User: A glutamine on a helix of the bacterial ribonuclease VapC sits ringed by side chains from my nanobody. How do mutations around this site fare?

Target: MSGLKYILDTNIIIGLLKANPTAIALAESVRLDLGECAISQITRMELLGCKGISEAEESSIHQFLACCVVLMIDETVECEAIRFRKHSSLKLPDAIIAATAQVHNLNLLSLDERLVSQYERAVKDNR

Starting nanobody: QVQLQESGGGLVQAGGSLRLSCKASGITVSRYLMTWYRQAPGKERELVALILVTGITLTVDSVKGRFTISRDNVQNTVYLEMNNLKPEDTAVYYCNANNSEENAEYWGQGTQVTVSS

Computed backbone of the complex, before any changes:
Amino acid sequence: MSGLKYILDTNIIIGLLKANPTAIALAESVRLDLGECAISQITRMELLGCKGISEAEESSIHQFLACCVVLMIDETVECEAIRFRKHSSLKLPDAIIAATAQVHNLNLLSLDERLVSQYERAVKDNR
Amino acid sequence: QVQLQESGGGLVQAGGSLRLSCKASGITVSRYLMTWYRQAPGKERELVALILVTGITLTVDSVKGRFTISRDNVQNTVYLEMNNLKPEDTAVYYCNANNSEENAEYWGQGTQVTVSS
Repeated sequence: MSGLKYILDTNIIIGLLKANPTAIALAESVRLDLGECAISQITRMELLGCKGISEAEESSIHQFLACCVVLMIDETVECEAIRFRKHSSLKLPDAIIAATAQVHNLNLLSLDERLVSQYERAVKDNR
Repeated sequence: QVQLQESGGGLVQAGGSLRLSCKASGITVSRYLMTWYRQAPGKERELVALILVTGITLTVDSVKGRFTISRDNVQNTVYLEMNNLKPEDTAVYYCNANNSEENAEYWGQGTQVTVSS
């Protein structure tokens, strides 16, 4: 049974936590159900590794992450991330997110339209 | 002074229902990430459900389908509707309010829920 439809990147998650109007609009447009969402292990690292975050910010990130499926960077994801790096201009964190999305057959939900576009193109090239 | 006051706990038979309330004063709940936690004796406190500022909700797997979090902005209150209660749901339930923009986090004092067999 597949309950997952979306993988979220760092910018959409921060946007949802901070009630960014663009993030809200995107979530509403797809009728986002967080129970259908996953994040990459790299995204968890980026969220918790931010310099200078306050205790309240860190707590909100932990609260969000407690309800999310976190997909690990295993050997399969690693191989696909390498392929994305070879065939696109994606930087490594984005290549890992794209690889995770492809391996798990998920739609990438992000405020970064270039990342989404590069992912979609790379998926076609990377078959 | 910010206060979160939980209510609605009590003793209930397994299979029963309860609705917990978290009434806030000193803050506006719609501007906060609102979360319900619970802590059973001898266990670590665990997150149960949350509602984002956007109104999007999520519950943890152990209570999915049985518990529903909601928010009433007019009453400035967050609810936890608990159905099909089980003895393992026995715990003190706490309300949490978090606004990362203001570096503010608040806790309620808790309300006891006891589910008998």

Reply: That is the target's Gln63, hydrogen-bonded by the binder's Tyr37, Asn96 and Asn98. All structures and binding outcomes here are computed, not measured. Numbering is sequential along each chain, with no antibody scheme. Mutations are always in the binder, and each mutant is built on and compared with the incumbent, the best design so far.

User: Leu50 rests against the target's Gln63 and Cys67, Leu52 meets Phe64, and Thr35 grazes Gln63. What happens to binding with Thr35Arg/Leu50Ile/Leu52Thr?

Reply: Predicted binding falls sharply, and no reliable pose emerges. Arginine may crowd Gln63 while threonine withdraws nonpolar surface from Phe64, but the effects cannot be separated.

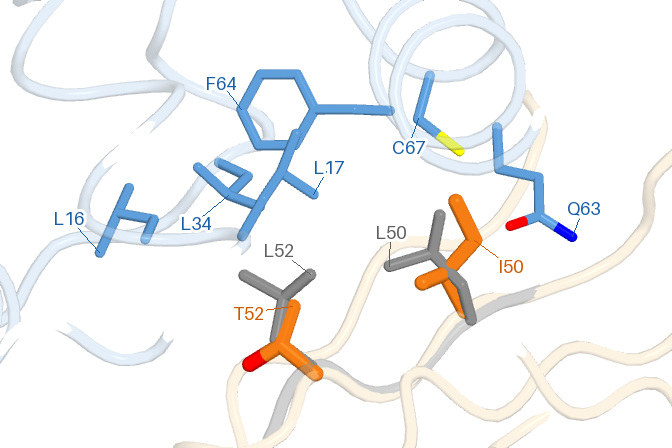
Leu52Thr and Leu50Ile overlaid on the earlier pose, with old side chains gray, new ones orange, and target residues, including Gln63, Phe64 and Cys67, blue. Dashes in these pictures mark polar contacts in a single prediction; the text goes by what most predictions agree on, which may be fewer bonds.

User: Leu58 in CDR2 lies against the target's Leu34 and Cys67. Would Leu58Asp likely compromise the hold?

Reply: Unlikely; the predicted hold tightens greatly, and this becomes the incumbent. Aspartate keeps both partners. Binder Thr35 settles against Gln63, while Asn98 loses its hydrogen bond there. These contacts do not explain so large a gain.

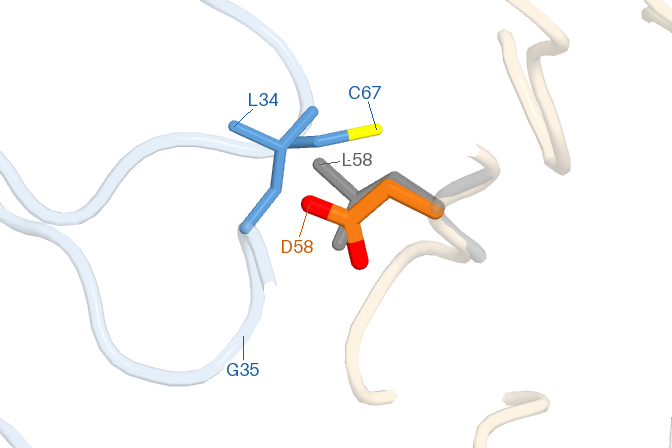
Leu58Asp beside target Leu34, Gly35 and Cys67.

User: Leu50 touches the target's Cys67, Asp58 touches Leu34 and Cys67, and Ser100 meets Glu57. Would you expect Leu50Phe/Asp58Gly/Ser100Leu to loosen the hold?

Reply: Yes, it is predicted to loosen badly, leaving the binder's placement uncertain. Phenylalanine may be too bulky, and glycine removes a contacting side chain.

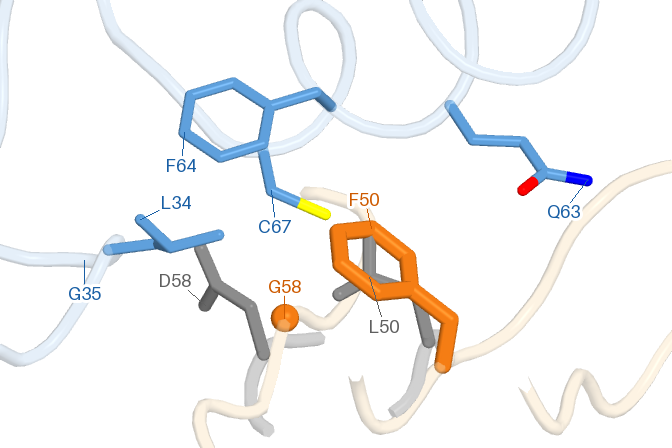
Leu50Phe and Asp58Gly near target Leu34, Gln63, Phe64 and Cys67.

User: Thr59 skims the target's Cys67, Asn96 hydrogen-bonds to Gln63, and Ser100 sits against Glu57. What does Thr59Met/Asn96Tyr/Ser100Arg do to binding?

Reply: Computed binding decreases steeply, with no dependable structure to inspect. Every replacement is larger, and tyrosine plausibly cannot fit where asparagine reaches Gln63.

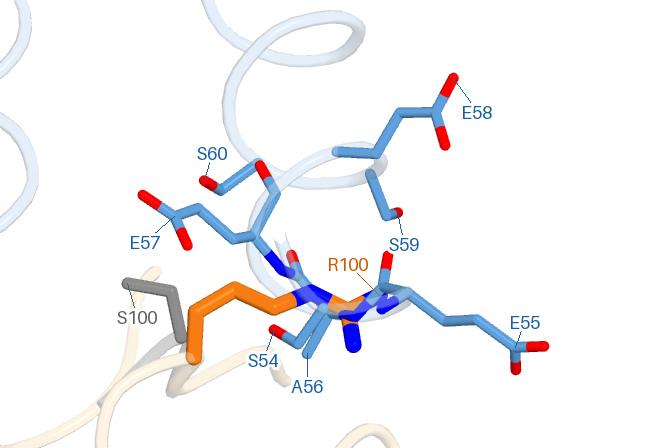
Ser100Arg overlaid on the earlier pose, along target Ser54 through Ser60.

User: Leu33 in CDR1 lies across the target's Ser60 and Gln63. Is Leu33Ile likely to compromise the hold?

Reply: Yes, the prediction is weaker. Isoleucine only brushes Leu17, Ser60 and Gln63. Binder Leu50 gains contact with Gln63, but Thr35 loses it, and Asn103 loses its packing on Ser54 and its bond to the Ala56 backbone. Branching nearer the backbone probably costs position 33 some reach.

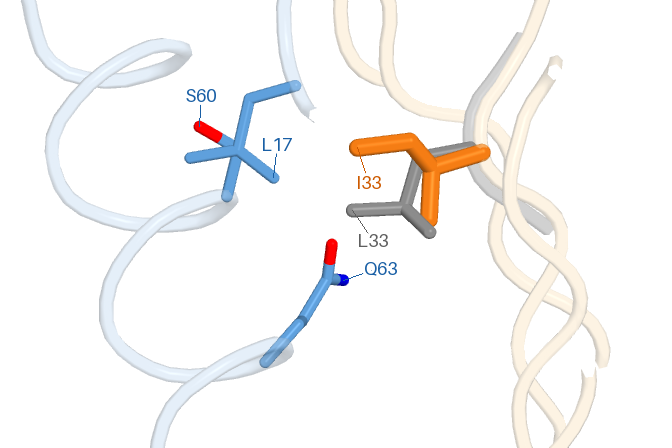
Leu33Ile with target Leu17, Ser60 and Gln63.

User: Asp58 meets the target's Leu34 and Cys67, Asn96 bonds to Gln63, and Asn103 touches Ser54 and bonds to the Ala56 backbone. Would Asp58Asn/Asn96Gln/Asn103Phe loosen the hold?

Reply: Yes, the modelled hold is far looser. Asn58 adds a hydrogen bond to the Cys67 backbone, and Gln96 still bonds to Gln63. Phe103 stays on Ser54 without the backbone bond, and binder Glu105 lets go of Ser59. The lost polar contacts may matter, though they hardly account for the whole drop.

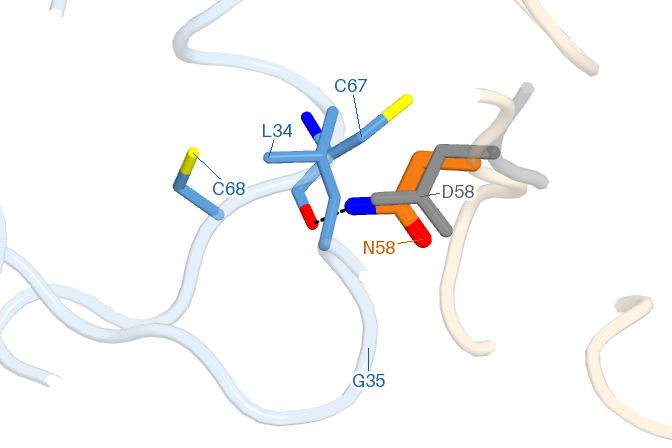
Asp58Asn among target Leu34, Gly35, Cys67 and Cys68.

User: Val53 touches the target's Ala19, Asn98 lies against Ala56 and Ser60 and bonds to the Ala56 backbone, and Ala104 grazes Ala56. How does binding respond to Val53Trp/Asn98Tyr/Ala104Trp?

Reply: It is predicted to fall a long way, so Leu58Asp remains the incumbent. No trustworthy pose appears, perhaps because the added rings overfill the interface.

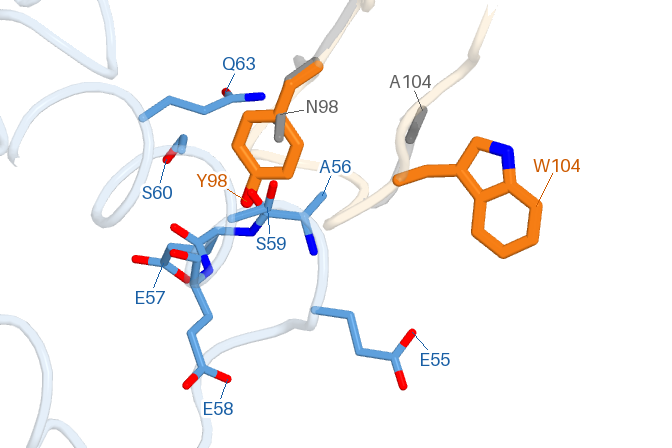
Asn98Tyr and Ala104Trp overlaid on the earlier pose, near target Ala56, Ser59, Ser60 and Gln63.

User: Asp58 contacts the target's Leu34 and Cys67, Ser100 touches Glu57, and Glu105 hydrogen-bonds to Ser59. Would Asp58Trp/Ser100Ile/Glu105Ser likely compromise the hold?

Reply: Unlikely; the computed hold tightens, and this is the new incumbent. Trp58 covers Leu34 and Cys67, Ile100 reaches Leu17 and Ser60 as well as Glu57, and Ser105 has no lasting partner. Elsewhere in the binder, Thr35 gains a hydrogen bond to Gln63, Leu50 meets Gln63, and Thr54 meets Leu16, while Leu47 leaves Ala66 and Asn98 leaves Ala56. Broader nonpolar packing may outweigh the losses, but no single mutation can take the credit.

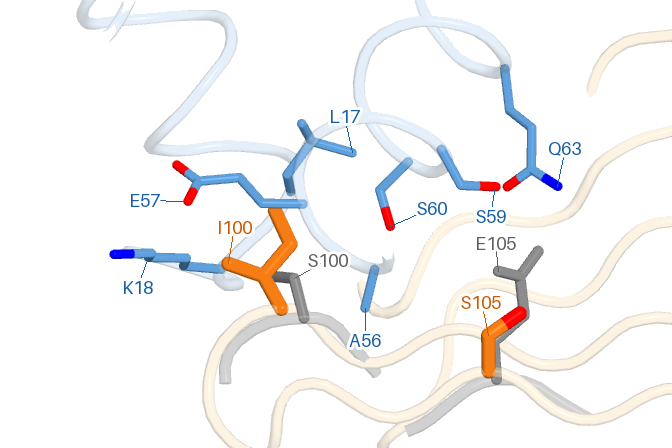
Ser100Ile and Glu105Ser near target Leu17, Glu57, Ser59 and Ser60.

User: Leu50 now spans the target's Gln63 and Cys67. Would you expect Leu50Thr to loosen the hold?

Reply: Yes, the predicted loss is large. Threonine scarcely reaches Cys67. Binder Thr35 loses its packing on Gln63 and Ile100 leaves Ser60, although Trp58 gains Ala66. A short, polar side chain probably leaves this central spot underfilled.

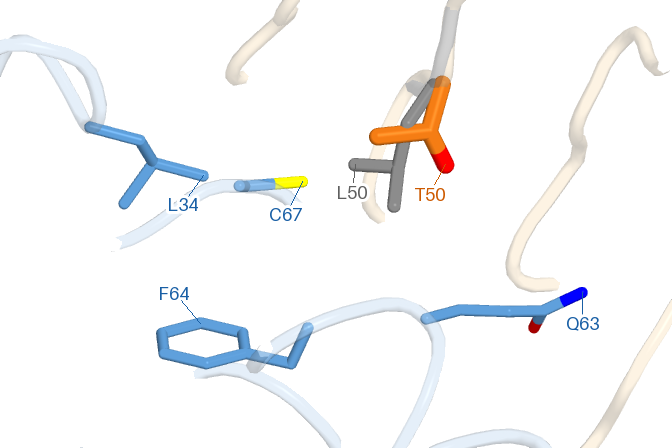
Leu50Thr facing target Leu34, Gln63, Phe64 and Cys67.

User: Leu33 still rests on the target's Ser60 and Gln63. What happens with Leu33Ile in this incumbent?

Reply: Predicted binding decreases again. Isoleucine keeps Ser60, but neither it nor binder Thr35 packs against Gln63. The same result in both backgrounds suggests that leucine's shape matters beyond its hydrophobicity.

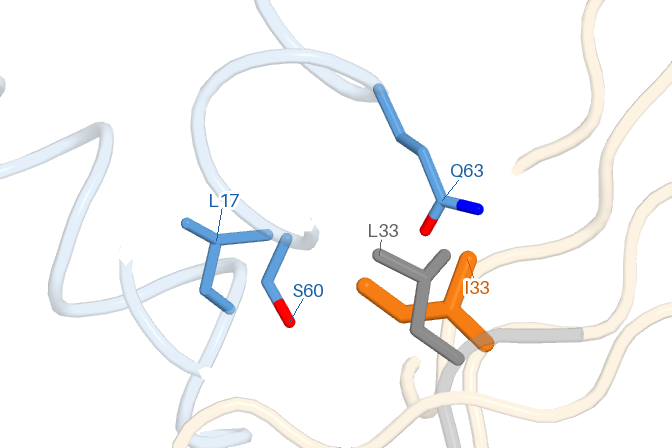
Leu33Ile beside target Leu17, Ser60 and Gln63.

User: Would Leu33Trp, replacing that same leucine on Ser60 and Gln63, compromise the hold?

Reply: Yes, severely, according to the prediction. Tryptophan keeps both partners and adds the target's Leu17 and Phe64, so the contacts alone do not explain it. The ring may be wedged into too little room, since touching more need not mean fitting better.

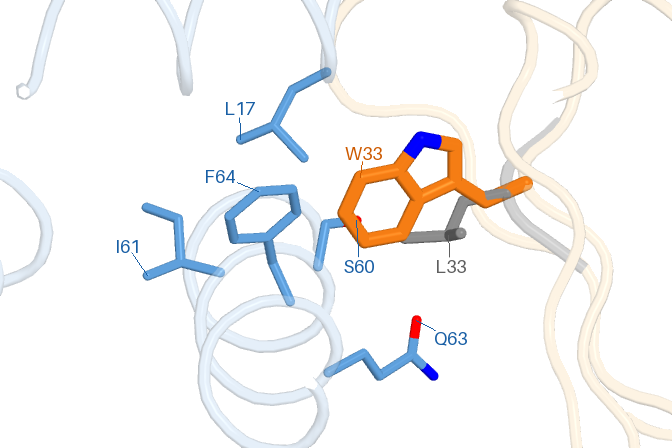
Leu33Trp among target Leu17, Ser60, Gln63 and Phe64.

User: Leu52 in CDR2 leans on the target's Phe64. Should I expect Leu52Tyr to loosen the hold?

Reply: Yes, the modelled hold weakens greatly, and the pose becomes unreliable. This nonpolar patch probably cannot accommodate a larger ring with a hydroxyl that needs a partner.

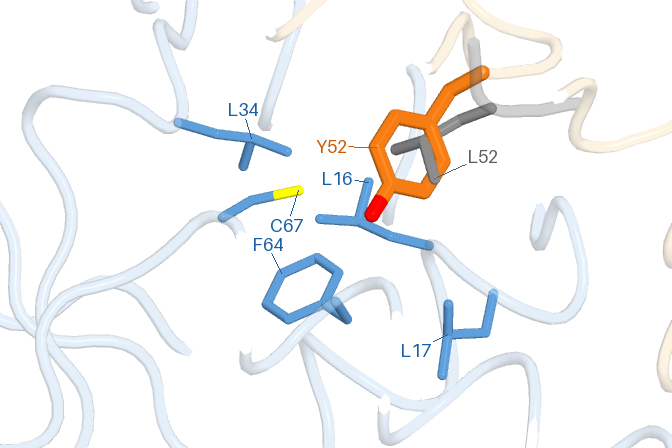
Leu52Tyr near target Leu16, Leu17, Leu34 and Phe64.

User: Thr54 touches the target's Leu16, Ala19 and Ile24, Ile56 touches Leu34, and Asn98 hydrogen-bonds to Ser59 and Gln63. What happens to binding with Thr54Pro/Ile56Leu/Asn98Leu?

Reply: It is predicted to decrease. Pro54 keeps Ala19 and Ile24, Leu56 shifts to Leu16, and Leu98 lies against Ala56, Ser59 and Ser60. Binder Leu52 gains Leu34, and Asn103 trades Ser54 for a bond to the Ala56 backbone. Losing Asn98's hydrogen bonds is a plausible cause, though it is not isolated.

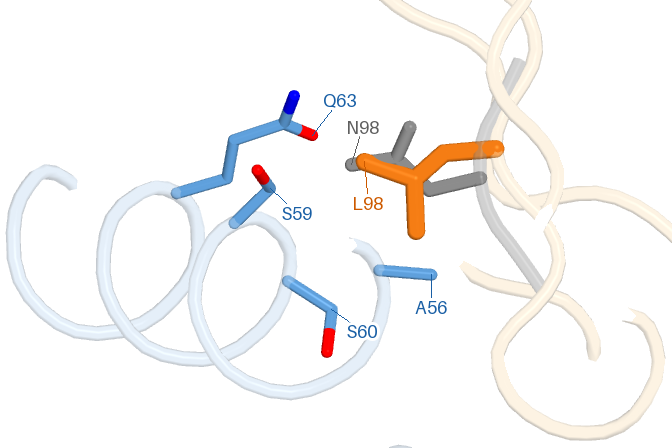
Asn98Leu against target Ala56, Ser59, Ser60 and Gln63.

User: Would Thr54Pro alone, replacing the threonine on Leu16, Ala19 and Ile24, compromise the hold?

Reply: Unlikely; the predicted hold is about the same, and the incumbent stays. Proline merely grazes the target's Glu28. Binder Leu52 moves from Phe64 to Leu34, Val53 moves from Ala19 to Ile24, Ile56 gains Ala27, and Thr35 loses its packing on Gln63. CDR2 seems to compensate by repacking, which hints that the previous loss involves the other mutations.

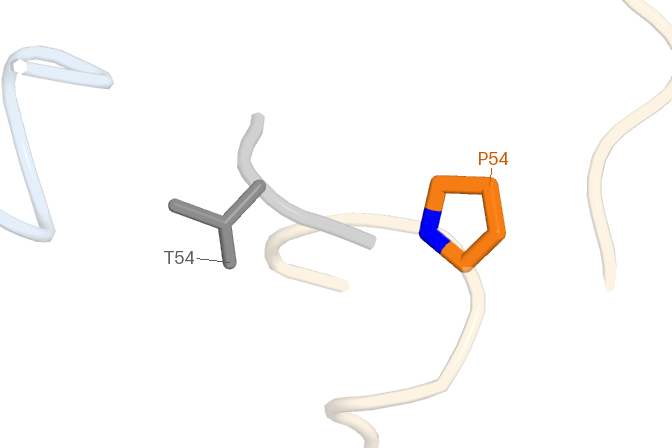
Thr54Pro with the old binder overlaid on the new pose and no target residue close enough to draw.

User: Leu50 contacts the target's Gln63 and Cys67, Asn99 skims Ala56, and Ile100 touches Leu17, Glu57 and Ser60. Would you expect Leu50Ile/Asn99Asp/Ile100Val to loosen the hold?

Reply: Yes, the computed hold loosens. Ile50 and Asp99 keep the earlier contacts, but Val100 retains only Glu57. Valine's shorter reach may be responsible, as may a new negative charge near that glutamate.

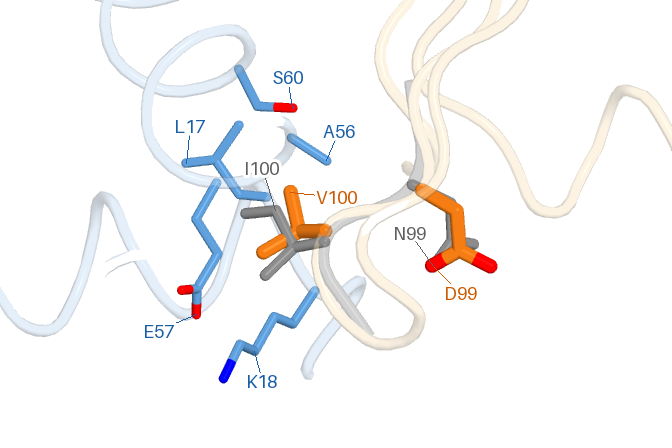
Ile100Val and Asn99Asp near target Leu17, Ala56, Glu57 and Ser60.

User: Which design is best overall?

Reply: The one carrying Leu58Trp/Ser100Ile/Glu105Ser relative to the start, reached through Leu58Asp. It is predicted to bind far better than the starting nanobody, with a confidently modelled interface.

Final nanobody: QVQLQESGGGLVQAGGSLRLSCKASGITVSRYLMTWYRQAPGKERELVALILVTGITWTVDSVKGRFTISRDNVQNTVYLEMNNLKPEDTAVYYCNANNIEENASYWGQGTQVTVSS

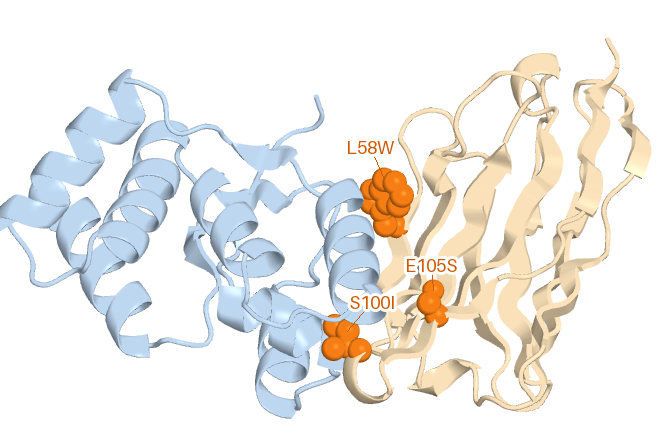
The whole final complex, with the target pale blue, the binder pale orange, and Leu58Trp, Ser100Ile and Glu105Ser as orange spheres.

User: What does this target want from a binder?

Reply: The predictions favor hydrogen-bonding partners around its Gln63, supplied by the binder's Thr35, Tyr37, Asn96 and Asn98, with Asn103 reaching Ser54 nearby. They favor leucines at binder positions 33, 50 and 52, fitted against the helix face bearing Ser60, Gln63, Phe64 and Cys67.

At position 58, over the target's Leu34 and Cys67, aspartate beats leucine and tryptophan appears in the best design, so no simple polarity rule applies. That tryptophan is supported only together with Ser105 and with Ile100, whose nonpolar side chain reaches toward Leu17. Position 54 tolerates proline.

The predictions argue against isoleucine or tryptophan at 33, threonine at 50 and tyrosine at 52. More tentatively, since the evidence comes from combined mutations, they also disfavor swapping the hydrogen-bonding CDR3 asparagines for bulky or nonpolar residues.